Reshaping a nanobody against a bacterial response regulator domain

The target is a bacterial response regulatory domain-containing protein.

Target sequence: MARILVIDDDIQICEMLSQMLQKEGFEVAYAENGIKAGRIYRAIFVDLVITDIIMPDKEGLETIVELRRDFPDIKIIAISGGGRVGPEPYLKMAKSMGAMFTFVKPIDRGELVDAIHKALGSEKK

Starting nanobody, numbered sequentially like the target: QVQLVESGGGSVQAGGSLRLSCAASGSTFSSYTKAWFRQAPGKGREGVAVISRSAYYADAVKGRFTISQDNAKNTLYLQMNSLKPEDTAMYYCAALDAYVNSEDGLNPRLYQYWGQGTQVTVSS

The predicted pose of the binder on its target:
């Protein structure tokens, strides 16, 4: 059973994603920032991270970059609520974090689940 | 920051019951992942029970121990029934400001806040 870590400072988003992904058969943890998320990742070996690109705490993004350095095979899906400046800065940030897929909120369940399976190598063949 | 204080430990004969309490102060911990751990002399700290949306238990205590919480009192509980000498240990309350709703919550490395412990001794 794959383990997913959700990182988003909006607890309602974390709860929604957790319930949705658990219904799909995943085990889910979540944290409000990258520092707390890093603690979880190092303790329980997460198969995939779903993270908000735009977080108020820049230290959280640095923690994700550090996890990428320490765990080169880490799998990341990035999500974005947009912002004042549109999606282009968020795409650049997602590339620097090493995200495999990106999504704009609100998130389509089917598309997210499909991306998770592709990231984990569990796609239809 | 949250501070955790355990109480309710003591000595009991095998087959007896105890109820442990963990009072939190400094902030509410109703949304935290919360757990009980135990450590026997010369052994590592092991997970006993964890609660978030659901409760999860170590195999050794399933059916005998019940974790619960009272959010109005900011308190975590462990009801321990049918106690065995093997349950003798220092029991610790722990909390994590994140959500883990699985047996993975029994991993002590996850937890950021810890109590000082309360001793449980079960004589044969």
């Amino acid at each position: 059973m794959a383990r997913i870590l959700v990182i988003d400072d909006d607890i309602q988003i974390c709860e929604m994603l957790s319930q949705m992904l658990q219904k799909e058969g995943f085990e889910v943890a979540y944290a409000e920032n990258g520092i707390k998320a890093g603690r979880i990742y190092r303790a329980i070996f997460v198969d995939l991270v779903i993270t908000d690109i735009i977080m108020p705490d820049k230290e959280g993004l640095e923690t994700i970059v550090e996890l990428r350095r320490d765990f080169p095979d880490i799998k990341i899906i990035a999500i974005s609520g947009g912002g004042r400046v549109g999606p282009e800065p968020y795409l650049k940030m997602a590339k620097s974090m090493g995200a495999m897929f990106t999504f704009v909120k609100p998130i389509d369940r089917g598309e997210l689940v499909d991306a998770i399976h592709k990231a984990l190598g569990s796609e239809k063949k | 920051q949250v501070q955790l204080v355990e109480s309710g430990g003591g000595s009991v004969q095998a087959g007896g019951s105890l109820r442990l309490s963990c009072a939190a102060s400094g902030s509410t911990f109703s949304s935290y992942t919360k757990a009980w751990f135990r450590q026997a002399p010369g052994k590592g700290r092991e997970g006993v029970a964890v609660i978030s949306r659901s409760a999860y238990y170590a195999d050794a205590v399933k059916g005998r121990f019940t974790i619960s919480q009272d959010n109005a009192k900011n308190t975590l509980y462990l009801q321990m029934n049918s106690l065995k000498p093997e349950d003798t240990a220092m029991y610790y309350c722990a909390a994590l400001d994140a959500y883990v709703n699985s047996e993975d919550g029994l991993n002590p490395r996850l937890y950021q806040y810890w109590g000082q412990g309360t001793q449980v001794t079960v004589s044969s």

All structures here are computed, and whether binding rises or falls is a prediction that no experiment has checked.

Q: The binder's CDR2 residue R53 and CDR3 residue D97 form salt bridges with the target's E15 and K36. Also in CDR3, R109 grazes the target's R42 and A43, and L110 rests on its I40, A43 and I44. What does R53N+D97T+R109L+L110R do?

A: It brings a large predicted loss, with no reliable binding geometry. Removing two salt bridges and putting a charge on a hydrophobic patch could each contribute.

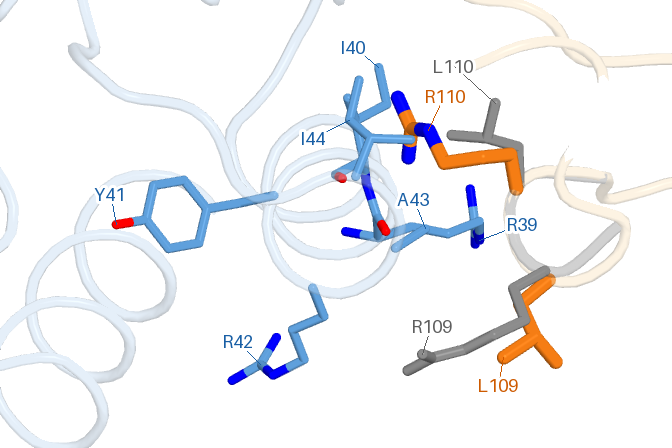
L110R and R109L, overlaid on the earlier pose near target residues R39 to I44, with old side chains gray, new ones orange and the target's blue. The close-ups each come from a single predicted structure, whose polar contacts are dashed; the discussion ignores those that don't recur across predictions.

Q: In CDR3, L96 brushes the target's R39, Y99 lies against its Y30 with a backbone hydrogen bond, and N101 skims its Q22 and V28. How does L96W+Y99D+N101L+L110Q fare?

A: Predicted affinity decreases sharply, and the placement becomes uncertain. Polar side chains at 99 and 110 may give up useful packing, though four replacements cannot be disentangled.

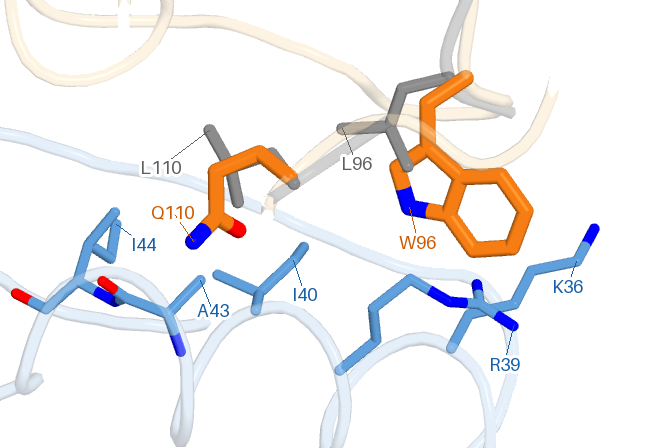
L110Q and L96W, overlaid on the earlier pose near the target's K36, R39 and I40.

Q: V100 in CDR3 lightly touches the target's strand at V28 and A29, and S102 sits against its E27. What about V100F+S102R?

A: This variant comes out far behind in the prediction, without a dependable pose. Arginine could in principle pair with the target's E27, but either larger side chain may crowd the strand.

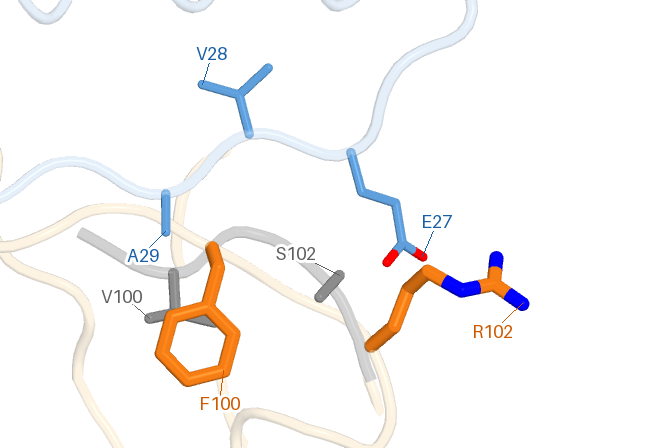
V100F and S102R beside the target's E27, V28 and A29.

Q: D97 pairs with the target's K36 but also lies near its negatively charged E32. What happens with D97S?

A: It is expected to be a weaker binder, and its position is unresolved. The salt bridge probably outweighs any repulsion that serine relieves.

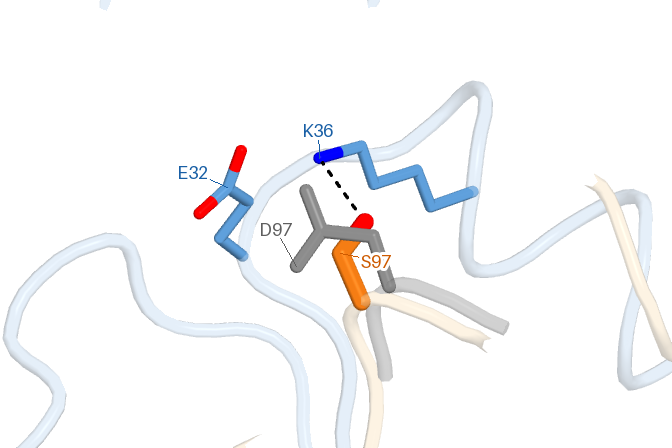
D97S with the target's E32 and K36.

Q: D104 in CDR3 leans on the target's R3 and I44, forming a salt bridge with R3 close to the like-charged E27. How does D104S compare?

A: Predicted affinity is essentially unchanged. Serine hydrogen-bonds to the target's R3 and E27, and the binder's Y99 gains packing on the target's A29. These contacts and the relieved repulsion may offset the lost salt bridge. The starting nanobody remains the best design so far.

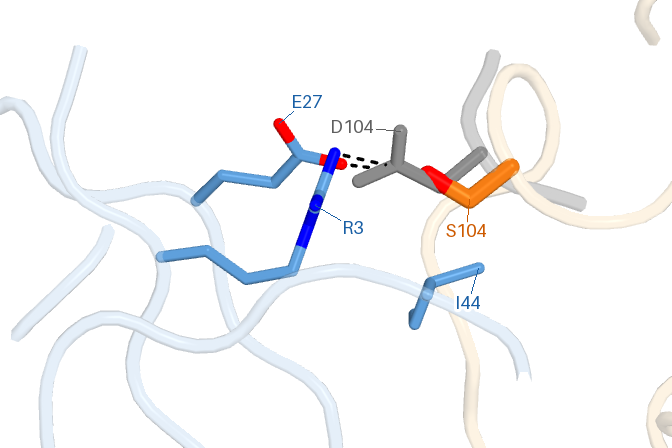
D104S with the target's R3, E27 and I44.

Q: A98 in CDR3 nestles against the target's A31. What follows from A98M?

A: A large predicted loss follows, with no trustworthy arrangement of the chains. Two alanines allow a close approach, which a long methionine probably obstructs.

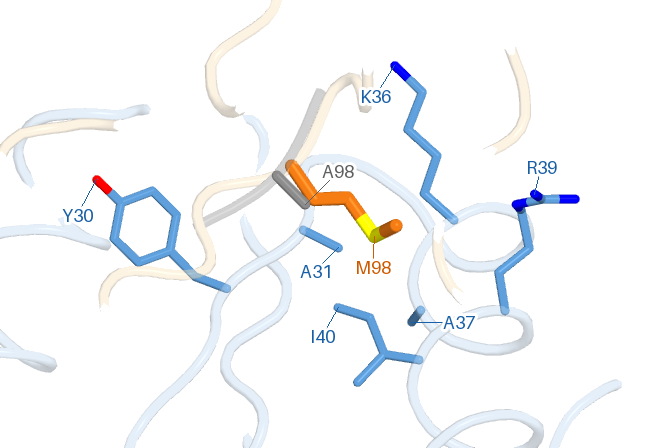
A98M among the target's Y30, A31, K36 and I40.

Q: R53, L96, D97 and Y99 meet the target's E15, R39, K36 and Y30, respectively. What does R53Y+L96E+D97K+Y99L do?

A: It is predicted to diminish binding greatly, leaving the pose in doubt. Lysine at 97 would face the target's positive K36, one plausible cause among several.

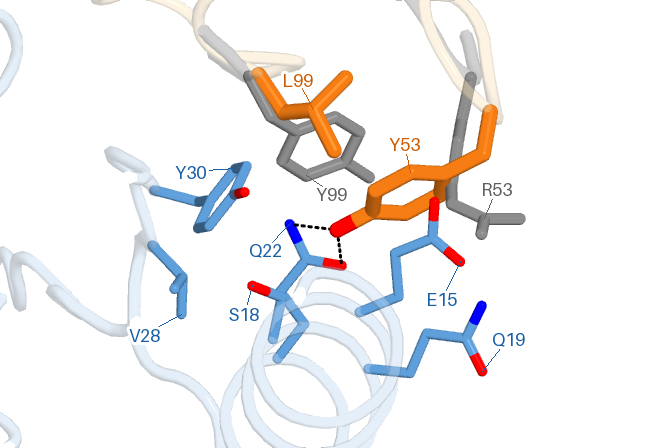
Y99L and R53Y near the target's E15, Q22 and Y30.

Q: R53, A98, Y99 and S102 contact the target's E15, A31, Y30 and E27, in that order. How does R53Q+A98M+Y99I+S102Y fare?

A: It falls far behind in the prediction, and no convincing complex emerges. A98M did this alone, so the result says little about the other replacements.

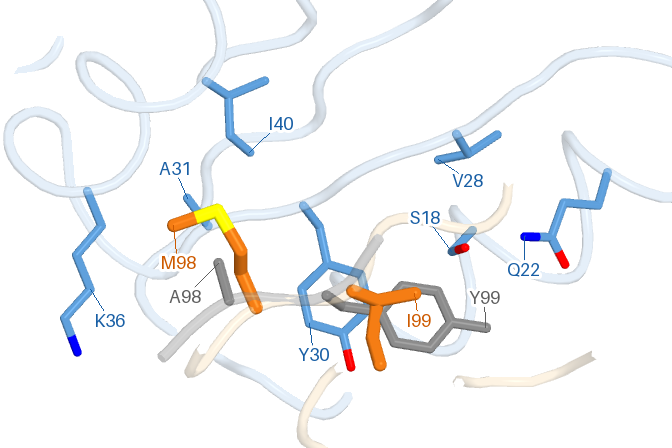
Y99I and A98M near the target's V28, Y30 and A31.

Q: D97 pairs with the target's K36, while N107 in CDR3 hydrogen-bonds to the backbone of its A43. What about D97Y+N107R?

A: Predicted affinity decreases steeply, with no settled placement. Tyrosine cannot keep the salt bridge, and arginine may be too long for the hydrogen bond, but their shares are unknown.

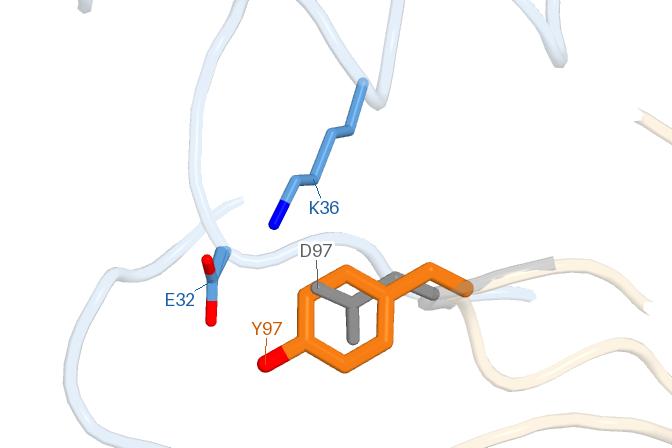
D97Y beside the target's E32 and K36.

Q: R53, Y99 and S102 touch the target's E15, Y30 and E27, and R109 just reaches its R42 and A43. What comes of R53Y+Y99H+S102I+R109K?

A: The variant is expected to be a much weaker binder, with an uncertain orientation. Histidine's smaller, more polar ring may pack less well than tyrosine, though the cause cannot be isolated.

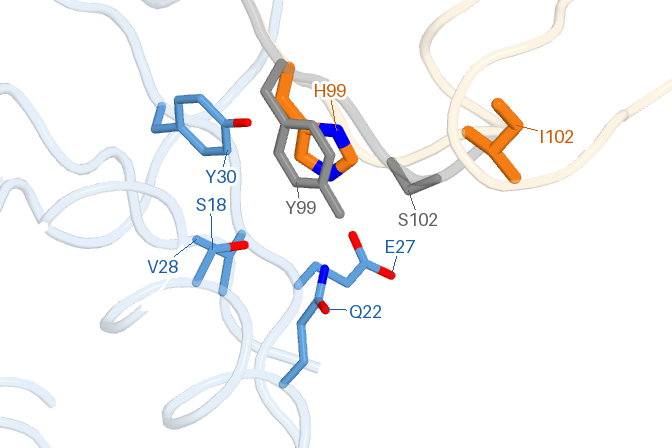
Y99H and S102I near the target's E27, V28 and Y30.

Q: V100 has only glancing contact with the target's V28 and A29. What does V100I do?

A: The prediction is about level. Isoleucine just brushes the target's A29, so its extra carbon seems to fit without adding useful packing. Valine stays.

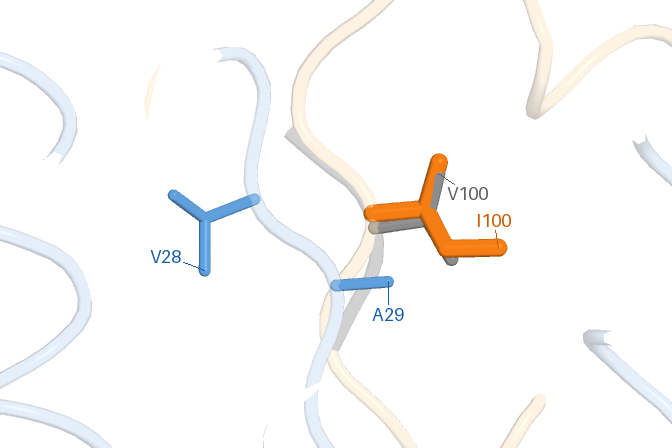
V100I with the target's V28 and A29.

Q: What about V100Y, at that same spot beside the target's V28 and A29?

A: The predicted loss is large, and the nanobody cannot be placed reliably. Together with the phenylalanine and isoleucine variants, this suggests room for a branched aliphatic side chain but not a ring.

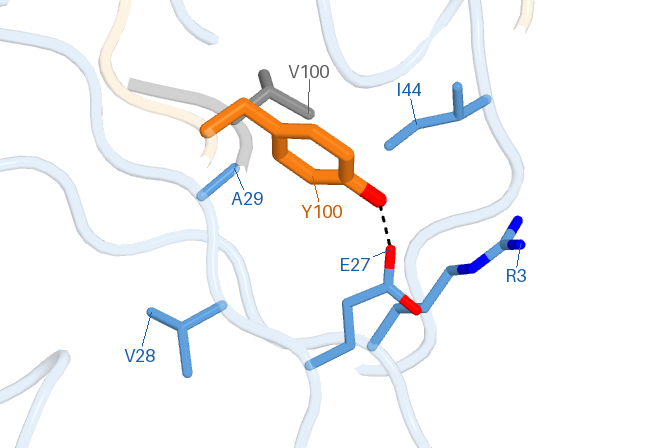
V100Y near the target's E27, V28, A29 and I44.

Q: L110 covers the target's helical I40 and A43 and the adjoining I44. How does L110Y fare?

A: It is predicted to diminish binding, and the pose is unclear. A flat ring with a polar tip probably suits this nonpolar patch less well than leucine does.

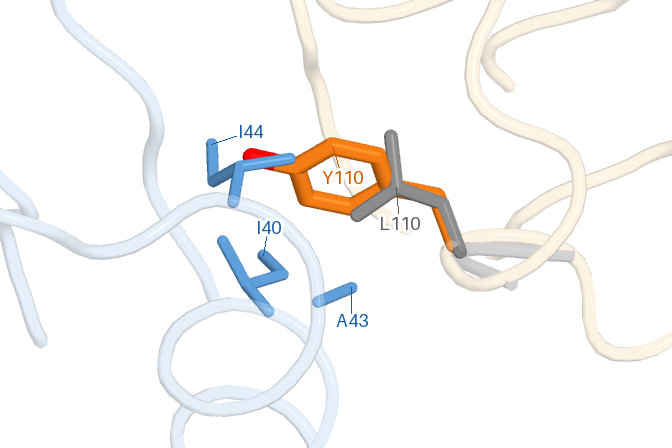
L110Y, overlaid on the earlier pose beside the target's I40, A43 and I44.

Q: At opposite ends of CDR3, L96 grazes the target's R39 and Q112 rests against it. What happens with L96F+Q112E?

A: Predicted affinity increases, making this the best design so far. F96 packs against the target's K36, R39 and I40, while E112 lightly touches K36 and R39. The binder's Y99 gains packing on the target's V28, and V100 on its A29 and I40, although D97, D104 and L110 each lose some. The ring probably fills space along the helix, and glutamate suits its positive charges, but this variant cannot divide the credit.

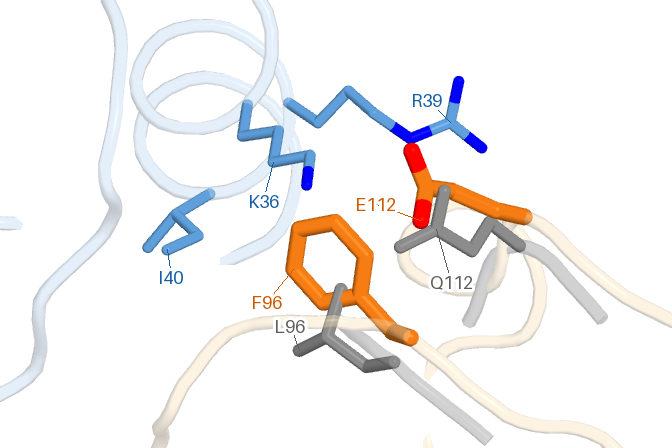
L96F and Q112E with the target's K36, R39 and I40.

Q: E103 in CDR3 has no lasting contact with the target. What does adding E103R do?

A: It is predicted to boost binding and joins the best design so far. R103 forms a salt bridge with the target's E27, while Y99 loses its packing on the target's V28. Reversing the charge apparently turns an idle residue into a partner for that glutamate.

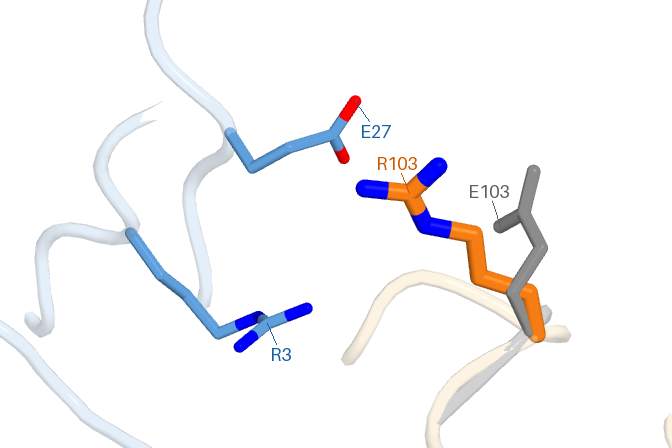
E103R with the target's R3 and E27.

Q: Y99 still lies along the target's Y30, and L110 on its I40 and A43. How does Y99D+L110A compare?

A: It comes out far behind in the prediction, with no credible pose. Both replacements strip away nonpolar surface, so either or both could be responsible.

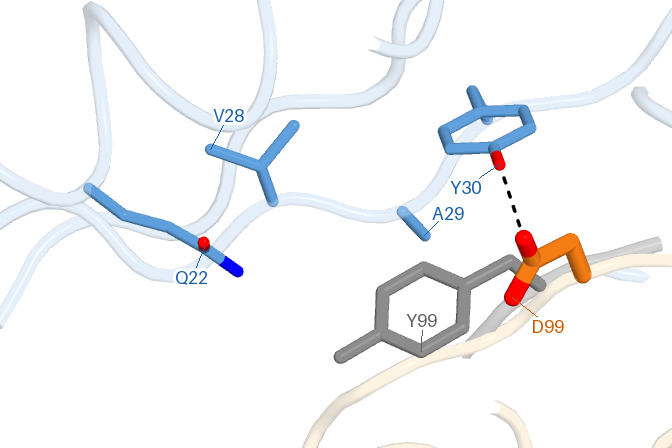
Y99D beside the target's V28, A29 and Y30.

Q: The binder's S31 in CDR1 and S102 have no steady target contact here. R53 now only skims the target's S18, Q22 and Y30, and R103 pairs with its E27. What about S31T+R53G+S102P+R103K?

A: The result is a predicted gain, and all four replacements enter the best design so far. K103 keeps the salt bridge, despite lying near the target's positive R3, and Y99 regains packing on the target's V28. T31, G53 and P102 make no lasting contact. Proline might stiffen the loop, but the contacts do not clearly explain the gain.

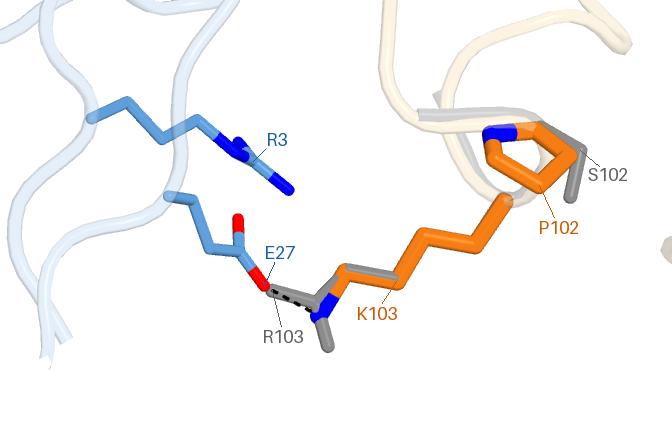
R103K and S102P near the target's R3 and E27.

Q: F96 lies against the target's K36, R39 and I40. What does F96V do?

A: Predicted affinity decreases sharply, so phenylalanine stays. Valine only grazes the target's R39. E112 gains packing on that arginine but loses a salt bridge with the target's K36, and R109 loses a backbone hydrogen bond to the target's R39. The ring therefore seems both to supply packing and to hold neighboring contacts in place.

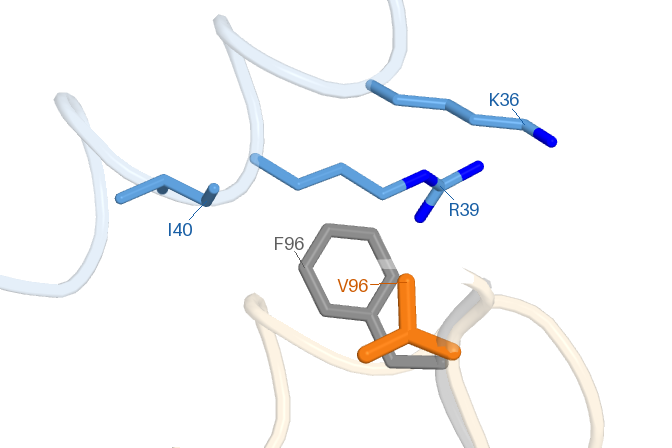
F96V with the target's K36, R39 and I40.

The best design overall carries S31T+R53G+L96F+S102P+E103K+Q112E. It has a confidently modelled interface and is expected to be a much stronger binder than the starting nanobody.

Final sequence: QVQLVESGGGSVQAGGSLRLSCAASGSTFSTYTKAWFRQAPGKGREGVAVISGSAYYADAVKGRFTISQDNAKNTLYLQMNSLKPEDTAMYYCAAFDAYVNPKDGLNPRLYEYWGQGTQVTVSS

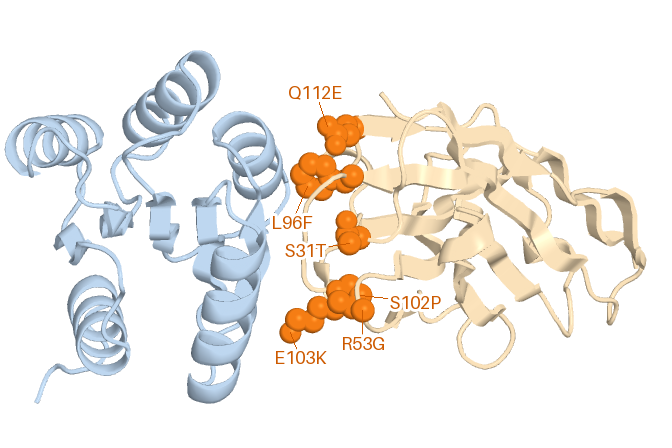
The final complex, with the target pale blue, the binder pale orange and the side chains that differ from the start as orange spheres.

The predictions favor an interface carried by CDR3. Along the target's helix, they favor phenylalanine at binder position 96 against K36, R39 and I40, and leucine at 110 against I40 and A43. Acidic side chains at 97 and 112 pair with the target's K36. Hydrogen bonds link N107 to the backbone of the target's A43, and R109 and Y111 to its R39 through backbone contacts.

Along the target's strand, they favor a small alanine at 98, valine or isoleucine at 100, and lysine or arginine at 103 to meet E27. Tyrosine at 99 packs on the target's V28 and Y30 and is worth keeping, though it was never replaced alone. Position 104, facing the target's R3, accepts aspartate or serine.

The predictions argue against shrinking 96 to valine, removing the charge at 97, adding bulk at 98, and placing an aromatic ring at 100 or 110.